# Antibody substitutions against a helical face of an archease domain

The antibody Fv studied here covers a mostly helical surface of an archease domain-containing protein from Planctomycetota, where a hydrophobic patch lies alongside charged side chains. All structures and effects on binding are computational predictions, not measurements.

Target: MTRRIYRFDFPAHVDIKDVQASMVLALFAVESLYGRARIRLEAGQYIDREAKSCVIDADTEVGTDLARLFTGFLSREYGDDGFRVSSVETSVRHTSQPSSATNRQASTFCD

Starting Fv: VH: EVQLVQSGAEVKKPGESLKISCKGSGYTYIYDFIHWVRQAPGQRLEWMGSIDPEDGDTAYNQKFKDRFVFSLDTSVSTAYLQISSLKAEDTAVYYCARFLFFAMDYWGQGTTVTVSS VL: DIQMTQSPSSVSASVGDRVTITCSASQGIGIRLNWYQQKPGKAPKLLIYHASTLQSGVPSRFSGSGSGTDFTLTISSLQPEDFATYYCQYGLVSSSTFGGGTKLEIK

In silico complex, binder last:
């Protein structure tokens, strides 16, 4: 049994916080389609700020749509050649690592 | 309802310092930034820079890398703009704005700063 | 270093007129172009974000279009409350550029 993972790699001049903002936009779009509970359970994604990369677990319906929306936003901002996308299939026996979400928690600025 | 409330107008002399506050309330998203925008009398909007409330990371327009300092007090949900060694050309209205989803969707009311002898 | 060129710098128009304001970026910016309205003595107000999406509460006579480098704001039938200065803006989380503004005045 295999699990589809989309990996995104960004060049050094791209600000990873802008990439994170585009991921947040995509997450809110899929939340509108599927509801908040499904996003919490099925929208696995992780951003590595140091490596300037991120991954999306596309083995769920939610994850597939998240990957499609995110790719669309990146293409509009950076062009199709402004980032790299690759697809990796992996073996799955147990729930694995992509726990998750971006690093951000509830905003400490807002009461 | 999202609100950004700024401190009141300031009248200052050249060489003095001031600190403008921007207190946020009424929103739940964690991915916002606070941007600072200046507008001199009769002039265009001018982006000064931004601060990330999550980690305090700042970015400055190169024009404002000297004498202008952004900071936070997260315990009271407040961002600050400090201006030191005030000059007459610092006379302007200073705005804070929430930046979310690549737009400045909510703005403070502005703080009018007048620097004159 | 992206520059935003806005034109015209001012326009005189009458109530009921169609008005078009343009904004050009010095290089491609996708659809991350916003429009703001500012009335004298007031903070700017977001009208349109992502080139063409109306902010909640903005009347449907406002519309935006464009992608890449060339963008327009259109007011289809000008109302008395629309006389203001309009700004375009390209924004990222750690940088932003405003256009020079377009002052819309009563003819």

Numbering is sequential along each chain. Antibody residues are marked heavy or light, and the current best design is called the parent.

Initially, heavy Phe101 and Phe102 in CDR-H3 cover the target's hydrophobic patch, from Ala21 to Phe28. Acidic CDR-H2 residues pair with target Lys17, while the light chain reaches target Asp15, Asp18, Arg76 and Glu77.

## Heavy glutamate in place of Asp57, leucine in place of Phe101 and valine in place of Phe102

Predicted affinity is lower, and the parent stays. The phenylalanines cover target Asp18, Ala21, Ser22, Leu25 and Phe28, so shrinking both may leave too little packing. The mutant cannot be placed reliably.

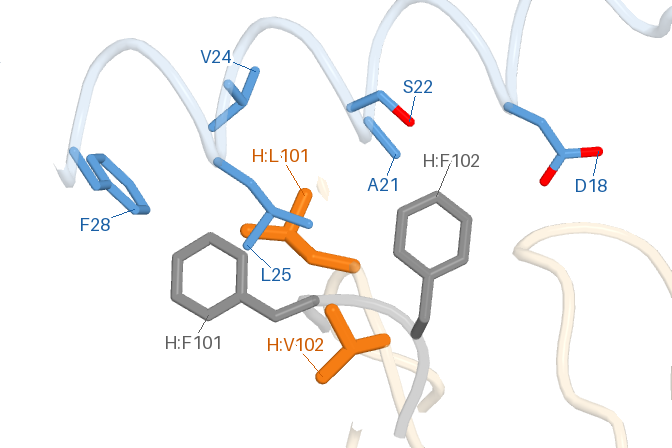
Heavy leucine and valine (orange) in place of Phe101 and Phe102 (gray), with target Ala21, Leu25 and Phe28 (blue). These views use one predicted model apiece and draw its polar contacts as dashes; only those that persist from model to model count as bonds in the text.

## Heavy glutamate in place of Asp57

Predicted affinity is essentially unchanged, and the substitution is not adopted. Either acid in this CDR-H2 position forms a salt bridge with target Lys17, so the extra length appears immaterial.

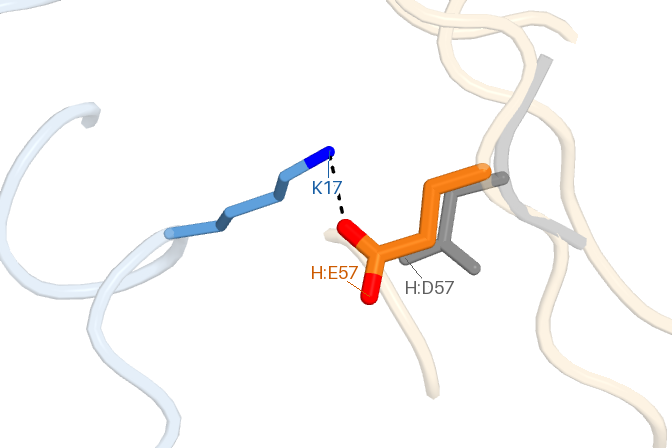
Heavy glutamate in place of Asp57, with target Lys17.

## Heavy tryptophan in place of Leu100, leucine in place of Phe101 and serine in place of Ala103; light asparagine in place of Thr53

Predicted affinity rises sharply, and this mutant becomes the parent. Heavy Trp100 reaches target Phe28, whereas Leu100 had no persistent contact. As the pose shifts, heavy Leu101 keeps the phenylalanine's contacts with target Leu25 and Phe28 and adds Ala21 and Val24. Fuller coverage of the patch plausibly explains the gain, since neither heavy Ser103 nor light Asn53 steadily touches the target.

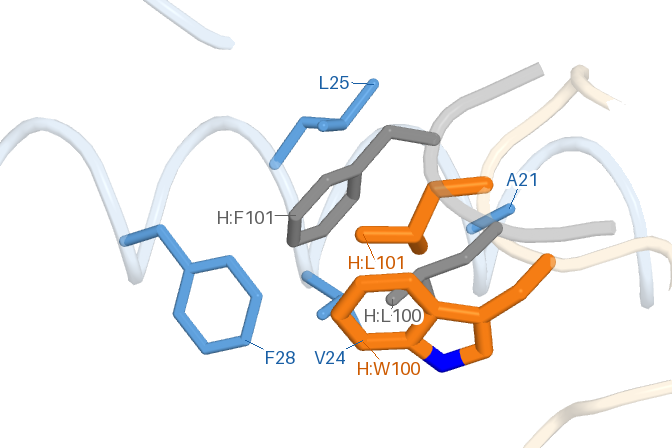
Heavy tryptophan and leucine in place of Leu100 and Phe101, with target Ala21, Val24, Leu25 and Phe28.

## Heavy phenylalanine in place of Leu101

The modelled interaction gets much weaker, so leucine stays. This lone reversion yields no dependable pose, showing that Leu101 matters in this parent. The starting design accommodated phenylalanine, but beside heavy Trp100 the ring may no longer fit against the target helix.

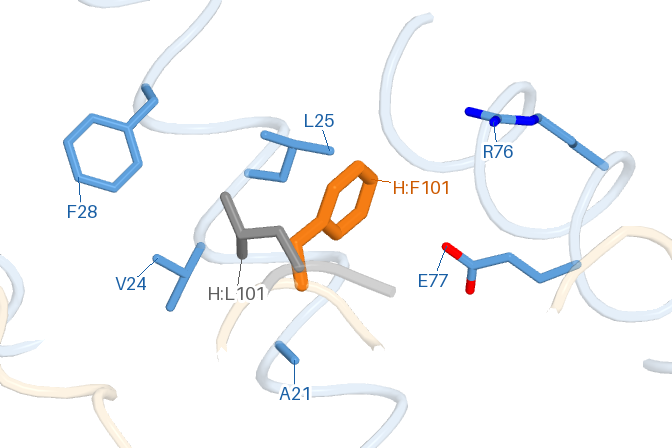
Heavy phenylalanine in place of Leu101, with target Ala21, Val24, Leu25 and Phe28.

## Heavy histidine in place of Tyr31, glutamate in place of Asp57 and valine in place of Phe102

Predicted affinity is higher, and all three substitutions carry forward. In CDR-H1, heavy His31 keeps target Gln20 but releases Val24. Heavy Glu57 retains the bridge to target Lys17, while Val102 only grazes Leu25, where phenylalanine covered Asp18, Ala21 and Leu25. The pose shifts, bringing light Ile31 against target Arg76 and letting light Arg32 hydrogen-bond to Tyr78 instead of Ser22.

The contacts do not clearly explain the gain. This parent contains all the first mutant's substitutions, so their effect evidently depends on context.

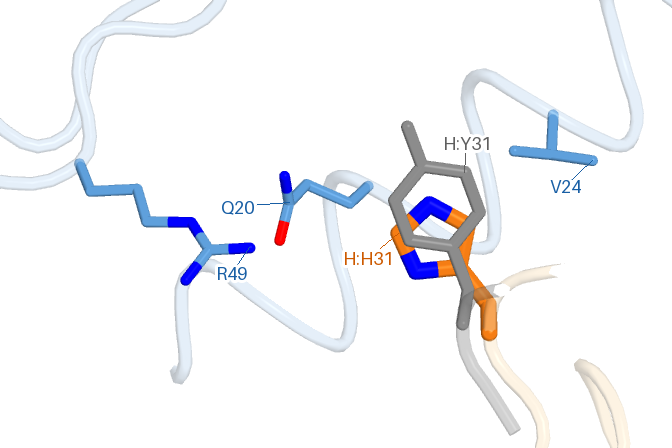
Heavy histidine in place of Tyr31, with target Gln20 and Val24.

## Heavy aspartate in place of Glu57 and tyrosine in place of Trp100; light arginine in place of Ile29 and asparagine in place of Gly30

The modelled interaction holds about level, and the parent is retained. Heavy Asp55 and Asp57 lose their salt bridges, and Tyr100 only brushes target Phe28. The new CDR-L1 residues, like the old, skim the region around target Glu77. Hydrogen bonds from light Arg32 to target Ser22 and the Asp18 backbone may help offset the losses.

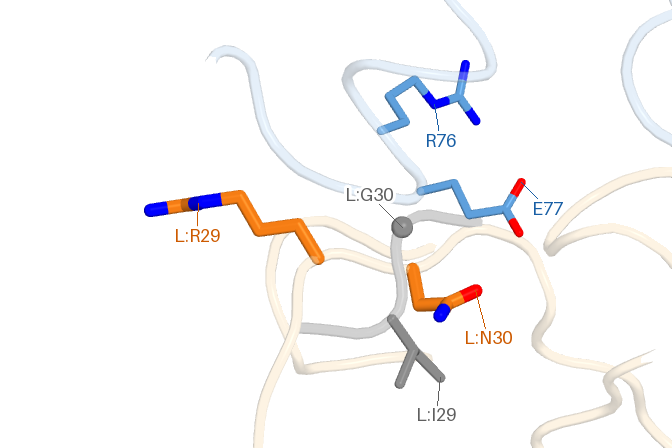
Light arginine and asparagine in place of Ile29 and Gly30, with target Arg76 and Glu77 and the parent overlaid on the new pose.

## Heavy methionine in place of His31 and lysine in place of Trp100; light arginine in place of Leu92 and tyrosine in place of Ser94

Predicted affinity falls steeply, leaving the parent in place. The pose is uncertain, but heavy Lys100 puts a charge where a ring met target Phe28. The CDR-L3 substitutions may also disturb packing on target Asp18 and a hydrogen bond to Asp15.

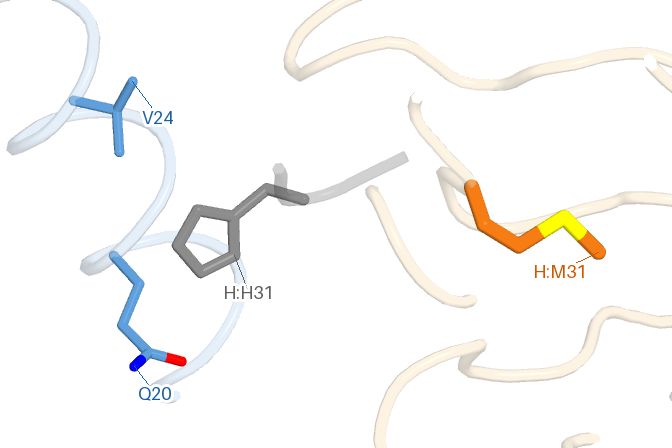
Heavy methionine in place of His31, overlaid on the parent's pose, with target Gln20 and Val24.

## Heavy glutamate in place of Val102; light lysine in place of Arg32, valine in place of Leu92 and leucine in place of Val93

This mutant has much lower predicted affinity and is dropped. No reliable arrangement emerges. Heavy Glu102 brings an acid near hydrophobic target Leu25, and lysine may not reproduce light Arg32's bonds to target Glu77 and Tyr78. The CDR-L3 residues packing on target Asp18 are also reshaped.

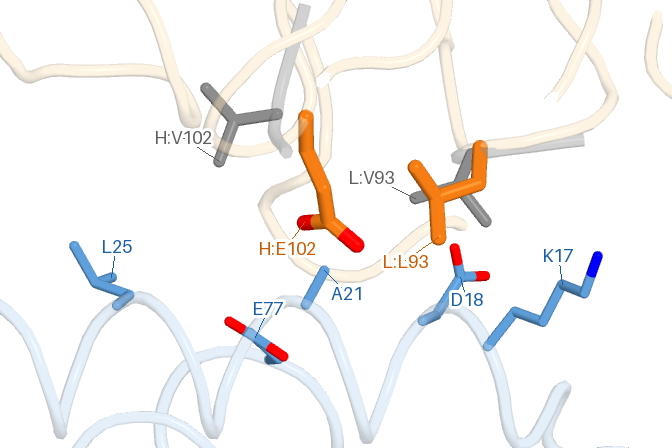
Light leucine in place of Val93 and heavy glutamate in place of Val102, with target Lys17, Asp18 and Leu25.

## Heavy aspartate in place of Phe33, tryptophan in place of Asp55 and tryptophan in place of Leu101; light asparagine in place of Ser94

The modelled interaction weakens greatly, and the parent stands. Placement is unresolved. The substitutions remove heavy Phe33's packing on target Lys17 and Asp55's bridges to Lys17 and Arg49, while Trp101 may crowd the hydrophobic patch.

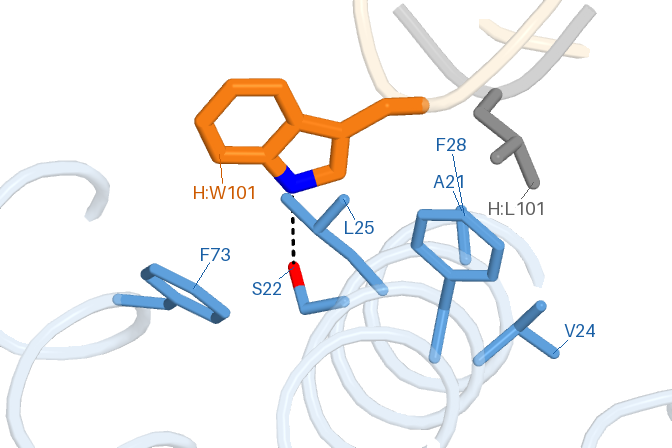
Heavy tryptophan in place of Leu101, with target Ala21, Val24, Leu25 and Phe28.

## Heavy tryptophan in place of Glu54, glutamine in place of Glu57 and tyrosine in place of Leu101; light isoleucine in place of Arg32

Predicted affinity is far lower, so nothing carries forward. Without a trustworthy pose, the cause is open. Heavy Gln57 and light Ile32 cannot form the parent's salt bridges to target Lys17 and Glu77, and heavy Tyr101 again puts a ring where leucine fits.

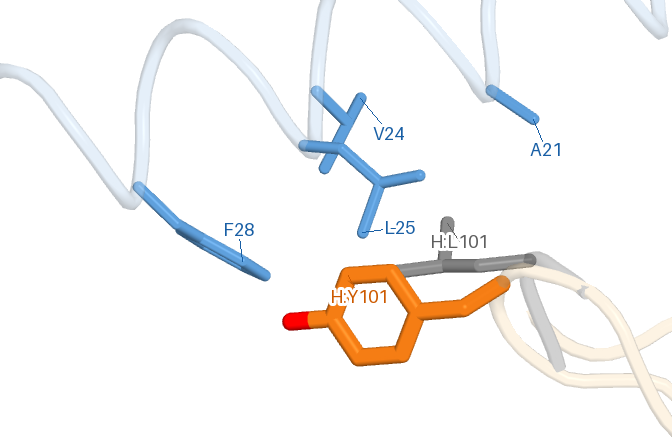
Heavy tyrosine in place of Leu101, overlaid on the parent's pose, with target Ala21, Val24, Leu25 and Phe28.

## Heavy threonine in place of His31, asparagine in place of Asp55 and leucine in place of Glu57

Predicted affinity falls markedly, and the parent remains. Heavy Thr31 loses target Gln20, Asn55 and Leu57 give up their salt bridges, and light Ser94 releases target Asp15. Heavy Glu54 picks up target Lys17, apparently without compensating. Because an earlier mutant lost the same bridges harmlessly, the reduced negative charge of CDR-H2 may matter more than any particular pairing.

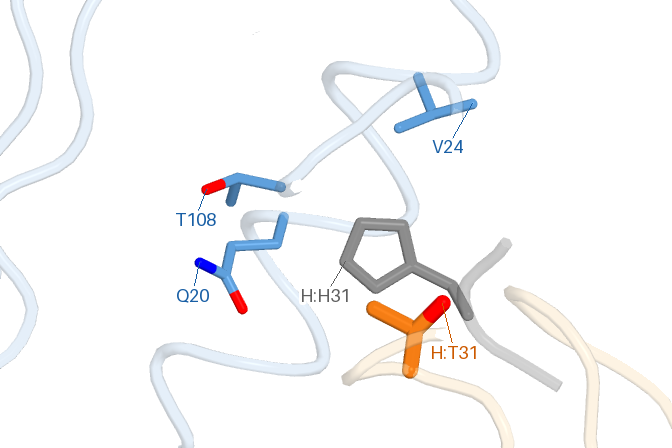
Heavy threonine in place of His31, with target Gln20 and Val24.

## Heavy tyrosine in place of His31 and threonine in place of Trp100; light tyrosine in place of Ile31 and tyrosine in place of Val93

A much weaker modelled interaction rules this mutant out. Its pose is undetermined. Heavy Thr100 is probably too short to reach target Phe28, and light Tyr93 may crowd Lys17 and Asp18, where valine packs and makes a backbone hydrogen bond.

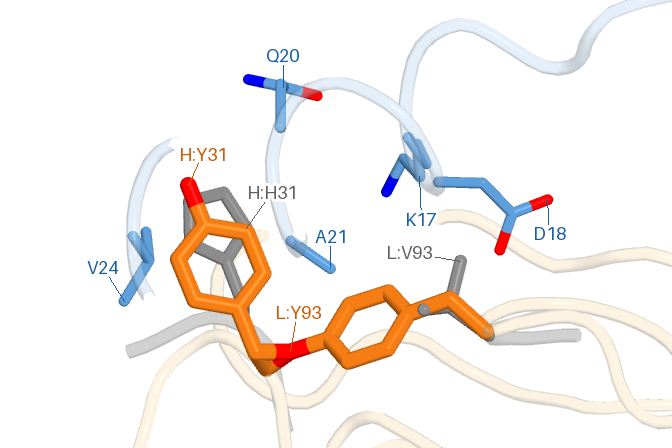
Light tyrosine in place of Val93 and heavy tyrosine in place of His31, with target Lys17, Asp18 and Gln20.

## Heavy tyrosine in place of Ile30, glutamate in place of Asp55 and isoleucine in place of Leu101

Predicted affinity is again much lower, and the parent is kept. No convincing pose results. Isoleucine branches nearer the backbone than leucine and may fit the patch poorly. Added bulk at heavy position 30, beside target Val24, or the longer acid at 55 could equally be responsible.

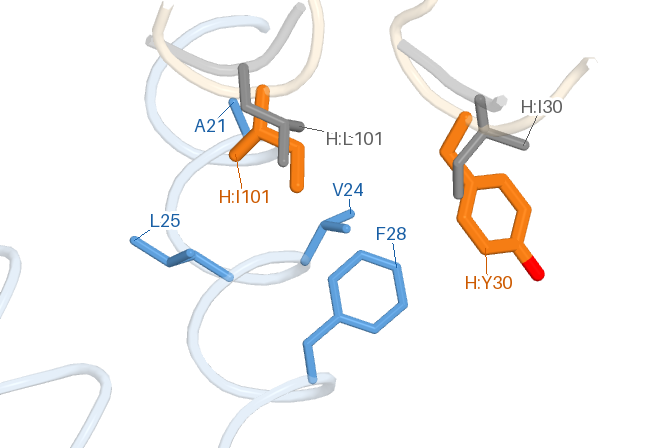
Heavy isoleucine and tyrosine in place of Leu101 and Ile30, with target Ala21, Val24, Leu25 and Phe28.

## Light glutamate in place of Ile31

Predicted affinity rises, making this mutant the parent. In CDR-L1, glutamate keeps isoleucine's packing on target Arg76 and adds a salt bridge, which apparently outweighs the nearby like charge of target Glu77. The pose shifts, and light Gly30 forms a backbone-to-backbone hydrogen bond with Arg76. Heavy Glu54 takes over target Lys17 and Arg49 from Asp55, Val102 settles on Leu25, and His31 leaves Gln20.

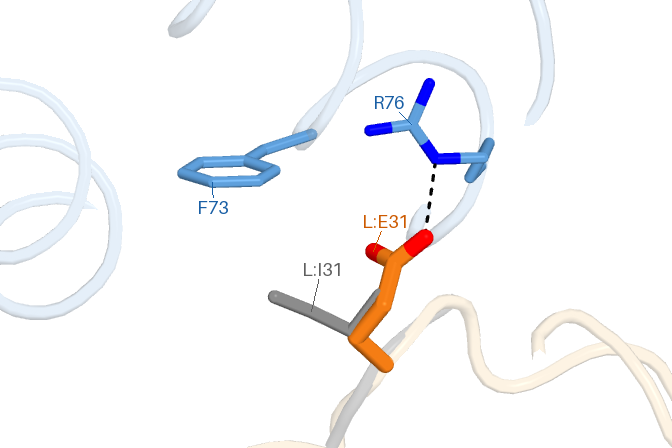
Light glutamate in place of Ile31, with target Phe73 and Arg76 and the previous parent overlaid on the new pose.

## Heavy lysine in place of His31 and tryptophan in place of Leu101; light proline in place of Val93

The modelled interaction gets far weaker, and the mutant is set aside. It has no dependable placement. Heavy Trp101 may overfill the space against target Ala21, Val24 and Leu25, while proline lacks the backbone NH that light Val93 can offer target Asp18.

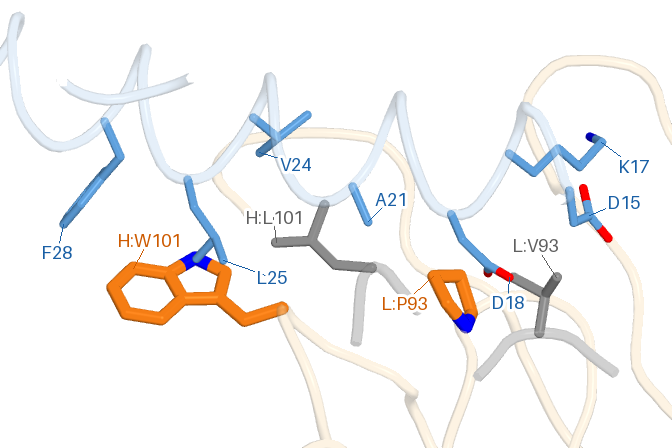
Heavy tryptophan in place of Leu101 and light proline in place of Val93, with target Asp18, Ala21, Val24 and Leu25.

## Heavy tyrosine in place of His31, arginine in place of Glu54 and phenylalanine in place of Leu101

Predicted affinity falls heavily, and the parent stays. The pose is unreliable, but heavy Arg54 would likely repel target Lys17 and Arg49, both partners of the glutamate. Heavy Phe101 also repeats a reversion that was unfavorable alone.

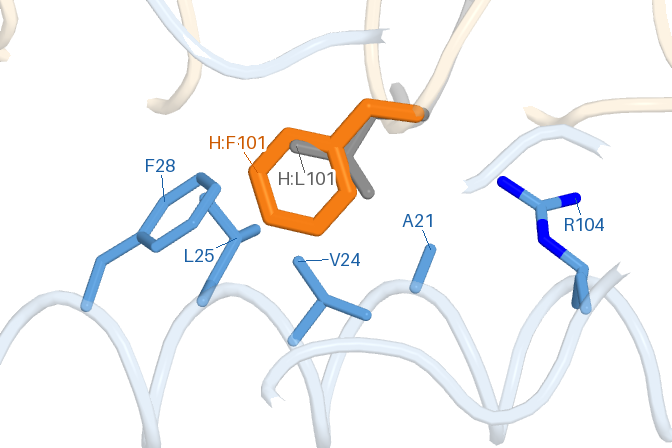
Heavy phenylalanine in place of Leu101, overlaid on the parent's pose, with target Ala21, Val24, Leu25 and Phe28.

## The resulting design and the target's preferences

The best design has a confidently modelled interface and far higher predicted affinity than the start. It carries heavy His31, Glu57, Trp100, Leu101, Val102 and Ser103, with light Glu31 and Asn53.

Final Fv: VH: EVQLVQSGAEVKKPGESLKISCKGSGYTYIHDFIHWVRQAPGQRLEWMGSIDPEDGETAYNQKFKDRFVFSLDTSVSTAYLQISSLKAEDTAVYYCARFWLVSMDYWGQGTTVTVSS VL: DIQMTQSPSSVSASVGDRVTITCSASQGIGERLNWYQQKPGKAPKLLIYHASNLQSGVPSRFSGSGSGTDFTLTISSLQPEDFATYYCQYGLVSSSTFGGGTKLEIK

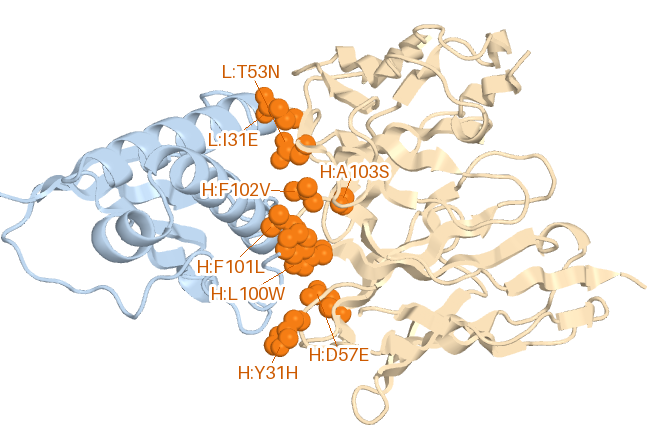
The final complex, with the target pale blue, the antibody pale orange and substituted side chains as orange spheres.

The predictions favor a hydrophobic CDR-H3: an aromatic residue at heavy 100 facing target Phe28, leucine at 101 against Ala21, Val24 and Leu25, and valine at 102 beside Leu25. Around it they favor complementary charges, with acidic CDR-H2 residues facing target Lys17 and Arg49, light Glu31 pairing with Arg76, and light Arg32 bridging Asp18 and Glu77. Heavy Phe33 packs on target Lys17, light His50 on Leu25 and Phe73, and light Leu92 and Val93 on Asp18.

The clearest substitution to avoid is phenylalanine at heavy 101 once Trp100 is present. The predictions also disfavor other replacements of that leucine, charged residues in CDR-H3, fewer acids in CDR-H2, and changes to light Arg32 or Val93, although these occur only in combinations and their individual costs are uncertain.